Our target was a DUF2867 domain-containing protein from Pseudomonadota.

Target sequence: MIRLDGSAVRVLAPIDQLYYYDVQNITLDRELSPLEAWNLITQHPQPLLRLAFRIRDAISALFGVKRIQGFSTTRVESVEIGDHLDFFLVEYTDHEALVLTERDKHLDVMTCISTAGQTVSVTSSVQVHNWFGRAYMLPVGIAHRWIVRGMLRRLQREATR

Starting minibinder: LTEEEAEEIIREMTRLVKEGKFGDAMSLAFSVAEKARPESEEPEILMFLMVVARAIIDYISSLQ

Predicted structure:
């Protein structure tokens, strides 16, 4: 994990070494902490995505892989490094950044929710480990960009007065 | 999609995968996606299918 110069943003590696890099931001009419932004984004259900990850967890259990139970709609009041939010490990947190990761044999994924004043940014970075990870990320990367865009639009609606 | 429906889909998906009926498992995933299409955005549908397919592939790999 590295911090990008002049910001609170963290990514998996230098940008020229990333297989996938995406940054999206919105400006609100008030300041949020990264955790507050997470809570607003996740308080609304995404039922198809929730089902996908529940299916993944159930299938993974068949070969002895326990996934951390995900998709709580409960507001989270605080987190520490090493905690989990849904499937994600909290690798770093402070008042300006919340860094969430999922790492496996195919790819590492990092999502950094960061703030600067009234601007909330979601920065996503991916490193792939094999041919399957490379192929998997092609369609997933496209879908991910649109999903993040929708999440930020929802955040703007929920946070706006 | 109700919680009862979601639990039934999860049970059936798990059964099909455990029995090695991987084609039937993906057919179920496509059926669920088509049922969800009127109320879901296309990127969410694509992500659903990719996550399920990946989980099945990981299961198959665990058998080798």
């Amino acid at each position: 994990m590295i911090r990008l110069d002049g910001s609170a943003v963290r990514v998996l590696a230098p940008i020229d070494q990333l297989y996938y890099y995406d940054v999206q931001n919105i400006t609100l009419d008030r300041e949020l902490s990264p955790l507050e932004a997470w809570n607003l984004i996740t308080q609304h259900p995404q039922p198809l995505l929730r089902l996908a990850f529940r299916i993944r967890d159930a299938i993974s259990a068949l070969f002895g892989v326990k996934r951390i139970q995900g998709f709580s709609t409960t507001r989270v009041e605080s987190v520490e490094i090493g905690d989990h939010l849904d499937f994600f490990l909290v690798e770093y947190t402070d008042h300006e950044a919340l860094v969430l990761t999922e790492r496996d044999k195919h790819l590492d994924v990092m999502t950094c929710i960061s703030t600067a004043g009234q601007t909330v940014s979601v920065t996503s970075s991916v490193q792939v480990h094999n041919w399957f990870g490379r192929a998997y990320m092609l369609p997933v990367g496209i879908a991910h960009r649109w999903i993040v865009r929708g999440m930020l639009r929802r955040l703007q609606r929920e946070a706006t007065r | 999609l109700t919680e009862e429906e979601a639990e039934e889909i999860i049970r059936e998906m798990t059964r099909l995968v455990k029995e090695g009926k991987f084609g039937d498992a993906m057919s179920l995933a496509f059926s669920v996606a088509e049922k969800a299409r009127p109320e879901s955005e296309e990127p969410e549908i694509l992500m659903f299918l990719m996550v399920v397919a990946r989980a099945i592939i990981d299961y198959i790999s665990s058998l080798q």

Every structure and every effect on binding described here came from computational prediction, and none was measured.

We began with p.Met50Pro + p.Ile56Phe. The binder's Met50 lay against target Tyr136, Pro139 and Val140, while its Ile56 grazed target Ile59. Now, when it came to this pair, predicted binding got far worse. No reliable pose emerged. Proline may have disrupted the binder's third helix, although the bulky phenylalanine could have contributed.

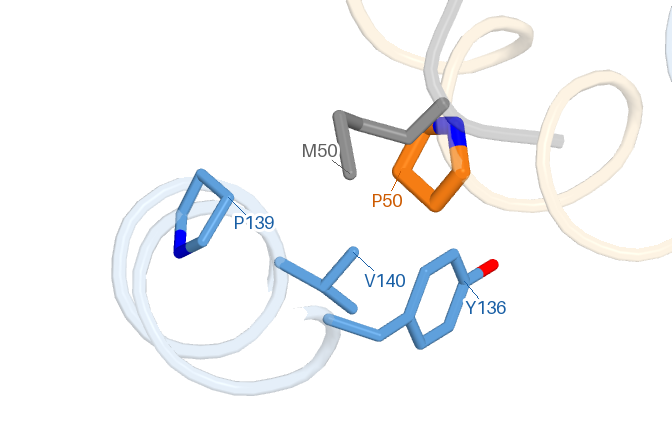
p.Met50Pro near target Tyr136, Pro139 and Val140, with the old side chain gray, the new one orange and target residues blue. The close-ups each come from a single predicted structure, whose polar contacts are dashed; the text goes by what most predictions agree on, which may be fewer bonds.

In p.Met13Arg + p.Tyr59His, the binder's Met13 had touched target Ile55, and its Tyr59 target Leu62 and Phe63. These substitutions made predicted binding much weaker. The model could not place the binder with confidence, perhaps because both put more polar groups against a greasy surface.

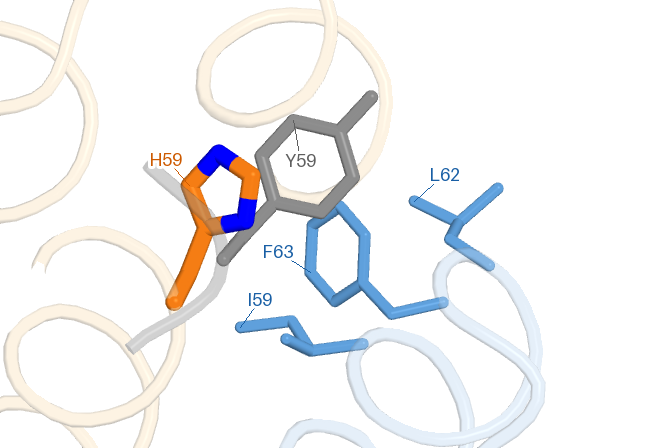
p.Tyr59His beside target Ile59, Leu62 and Phe63.

Next came p.Glu3Gln + p.Arg54Glu + p.Ser61Tyr. Binder Glu3 formed a salt bridge with the target's Arg54. The binder's own Arg54 paired with target Asp104 and leaned on Phe132 and Tyr136, while binder Ser61 had no lasting partner. Relative to the working design, still our starting sequence, this variant was predicted to bind worse. Glu54 hydrogen-bonded to target Tyr136, and Tyr61 reached target Lys105 and His106, but that apparently did not repay the lost salt bridges.

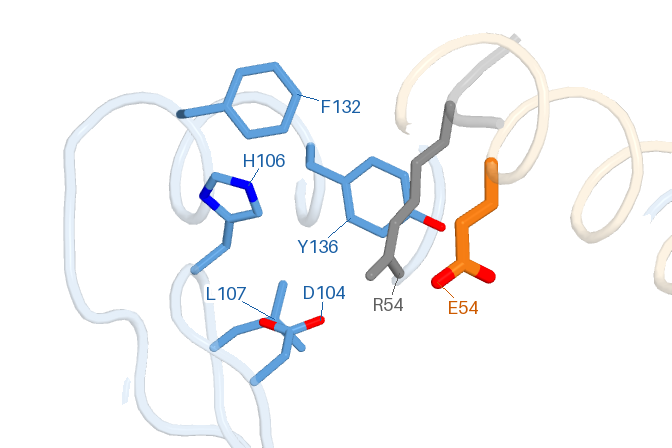
p.Arg54Glu among target Asp104, His106, Phe132 and Tyr136.

With p.Pro43Ile + p.Met50Leu, we replaced a proline resting on target Ala143 and Trp146, and the methionine by target Tyr136, Pro139 and Val140. Our model estimated that this diminished binding. Ile43 sat against target Ile147, Gly150 and Met151, while Leu50 kept only Val140. The shorter, branched leucine may have fitted less well.

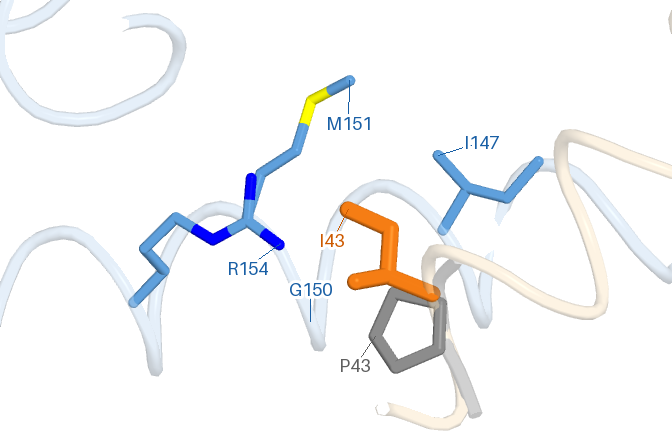
p.Pro43Ile near target Ile147, Gly150, Met151 and Arg154.

Then p.Met13Trp enlarged the binder residue that rested on target Ile55. Here, predicted binding got worse. Tryptophan touched both Ile55 and Ile59 of the target, but binder Val17 and Pro43 lost contacts, suggesting that the large ring disturbed the binder's seating.

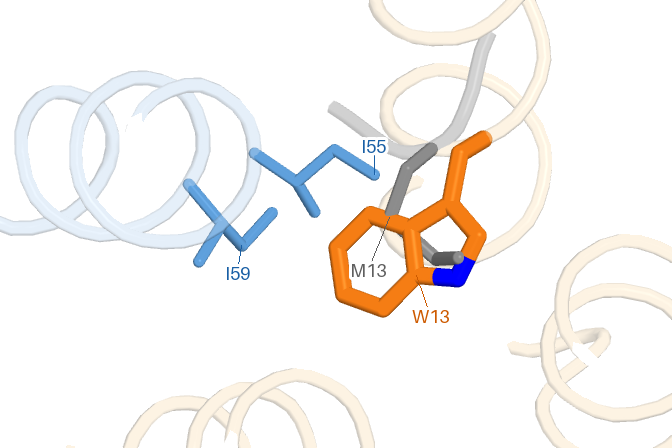
p.Met13Trp beside target Ile55 and Ile59.

In p.Pro43Tyr + p.Asp58Tyr, the proline had lain on target Ala143 and Trp146, and the aspartate had hydrogen-bonded to target His106. The pair made computed binding far weaker. With no trustworthy pose, we could only suspect crowding by the rings or the loss of that hydrogen bond.

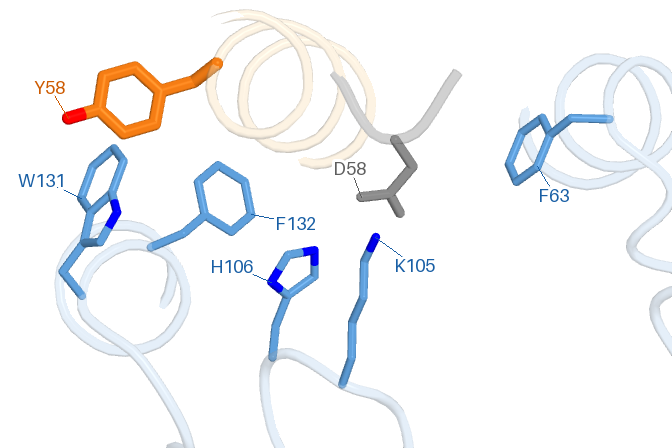
p.Asp58Tyr near target Phe63, Lys105, His106 and Phe132.

We turned to p.Leu46Lys + p.Val52Tyr + p.Ile56Val. Binder Leu46 contacted target Pro139 and Ala143, binder Val52 met target Ile55, and binder Ile56 brushed target Ile59. Relative to the working design, this variant was expected to bind far worse. Its placement was uncertain. A charge on a nonpolar patch and a large ring in valine's space were both plausible causes.

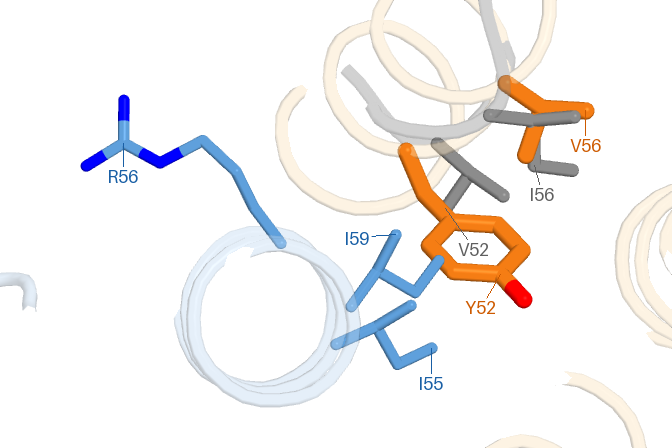
p.Val52Tyr + p.Ile56Val facing target Ile55, Arg56 and Ile59.

For p.Val32Ala + p.Ile45Thr + p.Ile57Lys, the valine had skimmed target Leu48 and Leu51, Ile45 had rested on target Leu48, and Ile57 on target Phe132. Our model estimated that the set reduced binding. Lys57 gained a salt bridge to target Asp104, but Ala32 lost steady contact and Thr45 hardly reached Leu48. The thinner hydrophobic cover may have outweighed the new charge pair.

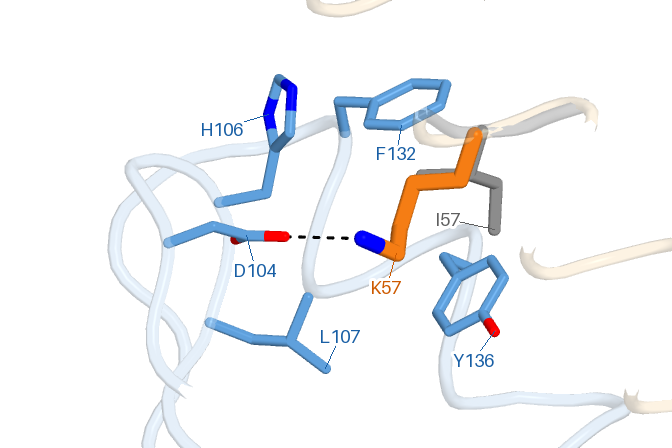
p.Ile57Lys among target Asp104, Leu107, Phe132 and Tyr136.

Next was p.Ser40Ala + p.Pro43Glu. The serine, in a binder loop, lightly touched target Leu48, and the proline lay on target Ala143 and Trp146. When it came to this pair, predicted binding got better, and it became the working design. Glu43 lay against target Ile147 and Gly150, and the unchanged binder Glu41 now formed salt bridges with target Arg154 and Arg157. That rearrangement may have helped, though neither substitution could be credited alone.

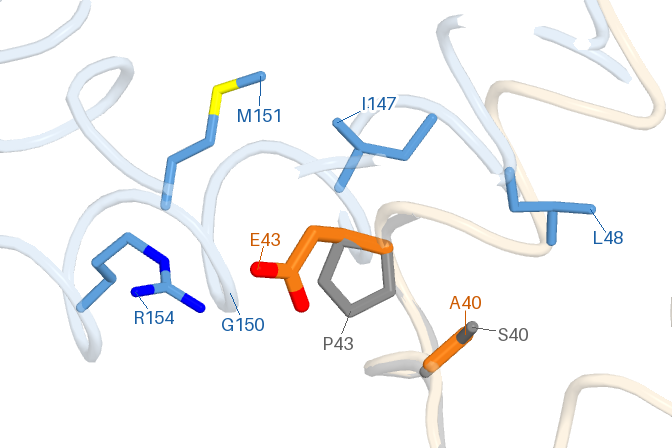
p.Ser40Ala + p.Pro43Glu with target Leu48, Ile147, Gly150 and Arg154.

On that background came p.Glu7Gln + p.Ile10Thr + p.Phe48Leu. Binder Glu7 grazed target Arg54, binder Ile10 touched target Leu51 and Arg54, and binder Phe48 nestled among target Leu48, Leu51, Ala52 and Ile55. The substitutions made predicted binding weaker. Thr10 kept only target Arg54, and the new leucine only Ala52, so both appeared to uncover target Leu51.

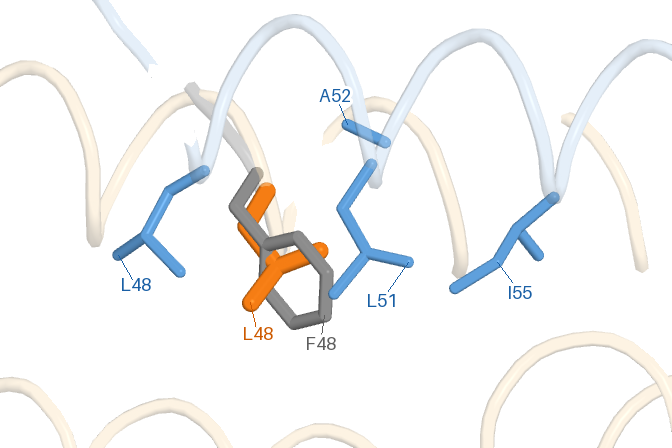
p.Phe48Leu facing target Leu48, Leu51, Ala52 and Ile55.

Then p.Ala40Ser + p.Glu43Pro + p.Arg54Lys restored the original residues near target Leu48 and Ile147, and replaced the arginine that met target Asp104 and Tyr136. Relative to the working design, this variant was predicted to bind better, and we carried it forward. Lys54 kept both partners, and binder Asp58 regained its hydrogen bond to target His106, despite lying near the like-charged Asp104. Only Lys54 now differed from the start, so lysine evidently suited this site, perhaps by delivering its charge with less bulk.

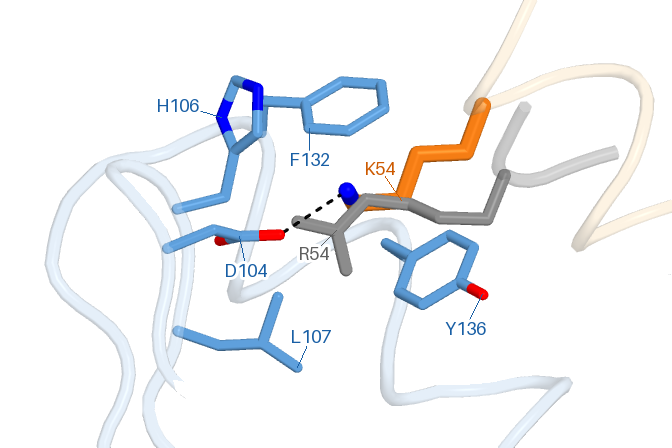
p.Arg54Lys among target Asp104, His106, Phe132 and Tyr136.

We then saw p.Ser40Ala alone, where the binder's serine just brushed target Leu48. Our model estimated that it boosted binding, making this the working design. Alanine touched Leu48 just as lightly, so the contacts did not explain the gain. A methyl group may simply have suited the leucine or the loop better.

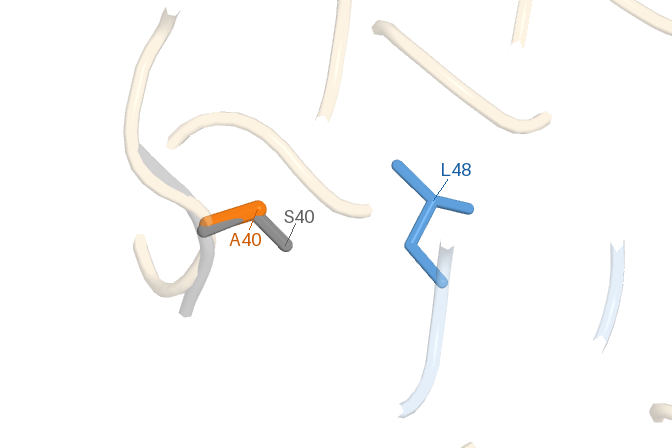
p.Ser40Ala beside target Leu48.

In p.Glu3Gln + p.Ile10Pro + p.Phe48Tyr, the glutamate had paired with target Arg54, the isoleucine had touched target Leu51 and Arg54, and the phenylalanine had sat among target Leu48, Leu51, Ala52 and Ile55. For this set, predicted binding got much worse. The salt bridge vanished, Pro10 met target Leu51 and Ile55, and Tyr48 retained only Leu48 and Ala52. Proline in the first helix and a hydroxyl in a greasy patch could each have added to the cost.

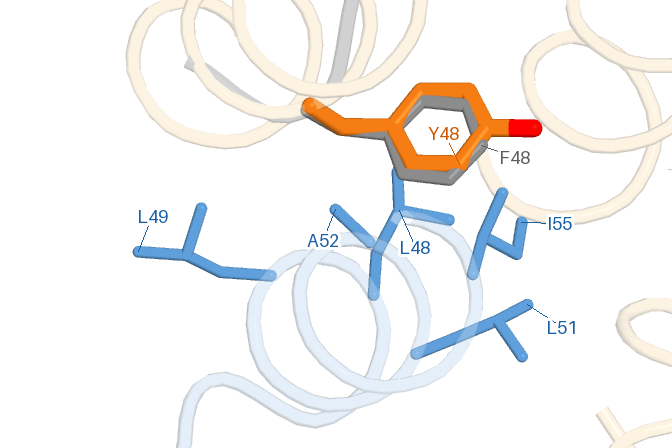
p.Phe48Tyr facing target Leu48, Leu51, Ala52 and Ile55.

Next came p.Ala6Asn + p.Ser31Ala + p.Ile45Tyr. Binder Ala6 skimmed target Leu51 and Arg54, Ser31 had no steady partner, and Ile45 rested on target Leu48. Together they made computed binding far weaker. Asn6 pressed on target Leu51, Tyr45 scarcely reached Leu48, and binder Glu41 lost its salt bridges. A polar amide against leucine and an ill-fitting ring may have shifted the binder.

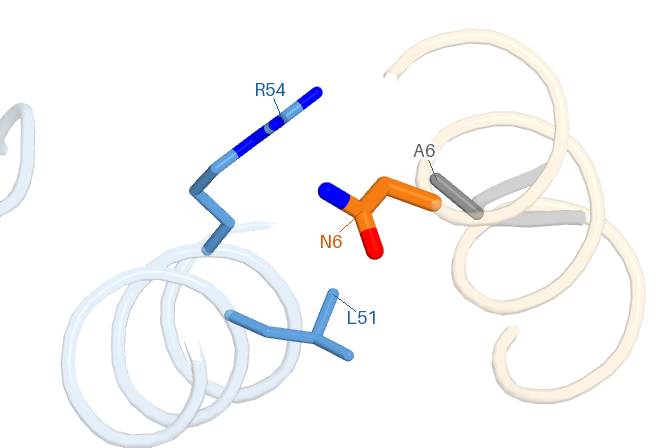
p.Ala6Asn near target Leu51 and Arg54.

With p.Lys54Tyr, we exchanged the lysine that paired with target Asp104 and leaned on Tyr136. Relative to the working design, this variant was predicted to bind far worse. Tyrosine hydrogen-bonded to Asp104 and touched target Arg56, His106, Leu107, Phe132 and Tyr136, yet the salt bridge was gone, as were those of binder Glu41. Broader contact apparently could not replace the charge.

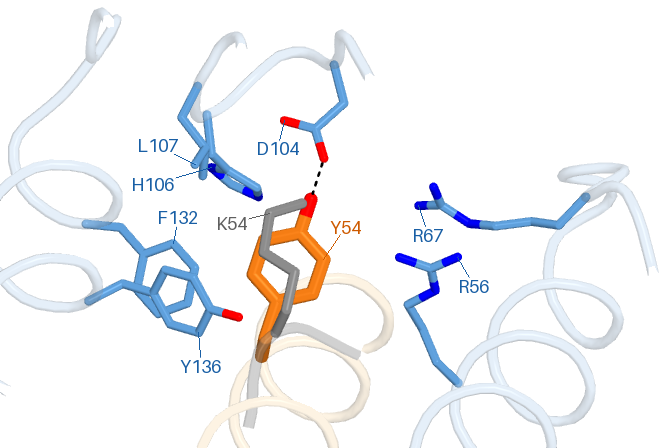
p.Lys54Tyr among target Arg56, Asp104, His106, Leu107, Phe132 and Tyr136.

In p.Lys54Asn, that same partner of target Asp104 and Tyr136 became short and neutral. Our model estimated that this sharply diminished binding. Asparagine barely reached either residue. Taken with the other variants here, that suggested a need for a long, positively charged side chain.

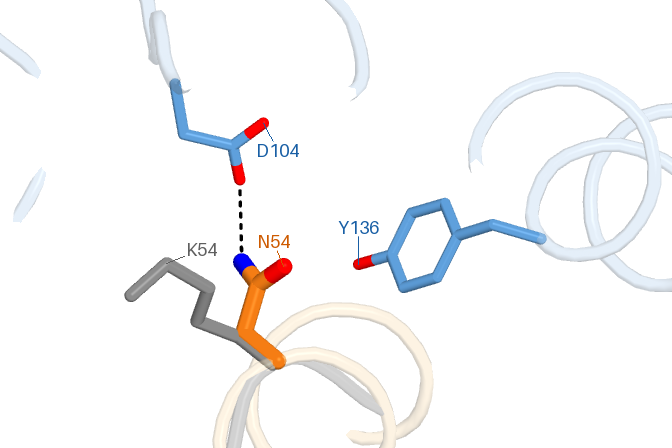
p.Lys54Asn near target Asp104 and Tyr136.

For p.Ile9Phe + p.Glu41Asp + p.Gln64Glu, binder Ile9 had touched target Leu51, Glu41 had paired with target Arg154 and Arg157, and Gln64 had lain on target Phe132. With these, predicted binding got worse. Glu64 stayed on Phe132, but Phe9 found no stable contact and Asp41 held only Arg154, presumably for lack of reach.

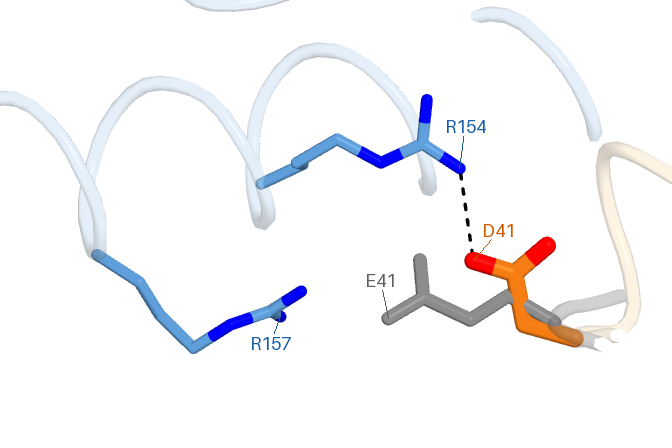
p.Glu41Asp with target Arg154 and Arg157.

Then came p.Thr14Asn + p.Phe48Gly. The threonine touched target Leu62, and the phenylalanine covered target Leu48, Leu51, Ala52 and Ile55. The pair made predicted binding weaker. Asn14 hydrogen-bonded to the target backbone at Ala58 and Ile59, but Gly48 only grazed target Leu49 and Ala52, and binder Glu41 lost its salt bridges. Removing the ring probably left a hollow.

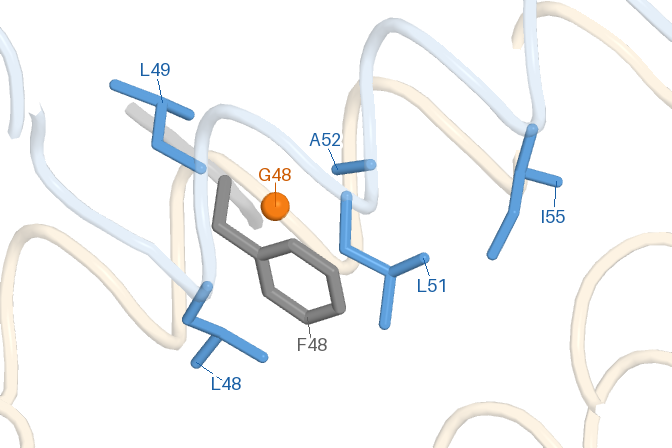
p.Phe48Gly facing target Leu48, Leu51, Ala52 and Ile55.

In p.Tyr59Leu, the binder's tyrosine had rested on target Leu62 and Phe63. Relative to the working design, this variant was expected to bind worse. Leucine touched target Ile59 and Phe63 but left Leu62, suggesting that a broad aromatic ring spanned this surface better.

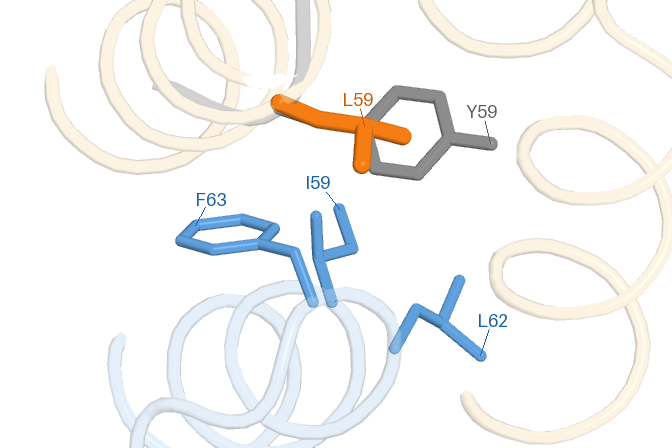
p.Tyr59Leu beside target Ile59, Leu62 and Phe63.

The best design overall was therefore p.Ser40Ala + p.Arg54Lys, with a confidently modelled interface and far better predicted binding than the start.

Its sequence: LTEEEAEEIIREMTRLVKEGKFGDAMSLAFSVAEKARPEAEEPEILMFLMVVAKAIIDYISSLQ

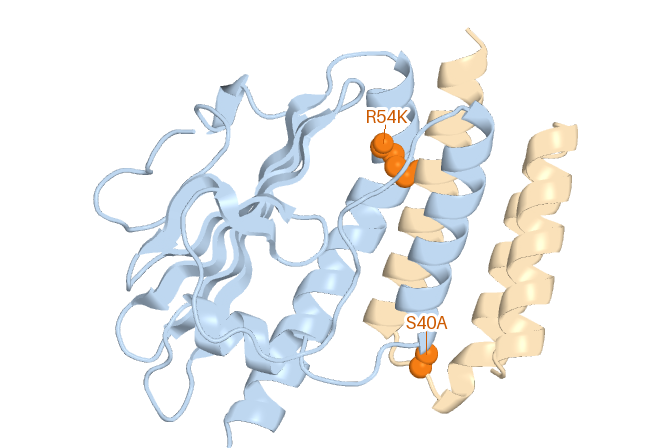
The final complex, with the target pale blue, the binder pale orange and the side chains at positions 40 and 54 as orange spheres.

So what did this target want? The predictions favored well-fitted hydrophobic cover along the target helix from Leu48 to Phe63. The binder supplied it with Phe48, Met13 and Tyr59, isoleucines at 9, 10 and 45, and valines at 17, 51 and 52, with a small alanine preferred at 40. Binder Leu46, Met47, Met50 and Ile57 extended that cover toward target Ile147, Val140, Tyr136 and Phe132.

Around it, the predictions favored charges with enough reach. The clearest case was binder position 54, facing target Asp104, where lysine did best. The best design also kept Glu41 against target Arg154 and Arg157, Glu3 against target Arg54, and Asp58 against target Arg67 and His106, though none was tested alone.

The predictions argued against a neutral residue at binder position 54, tryptophan at 13 and leucine at 59. Less directly, since these came in combinations, they disfavored prolines within helices, replacing binder Phe48 and putting polar groups on the greasy face. Extra contacts did not rescue predicted binding when a well-placed charge or a snug fit was lost.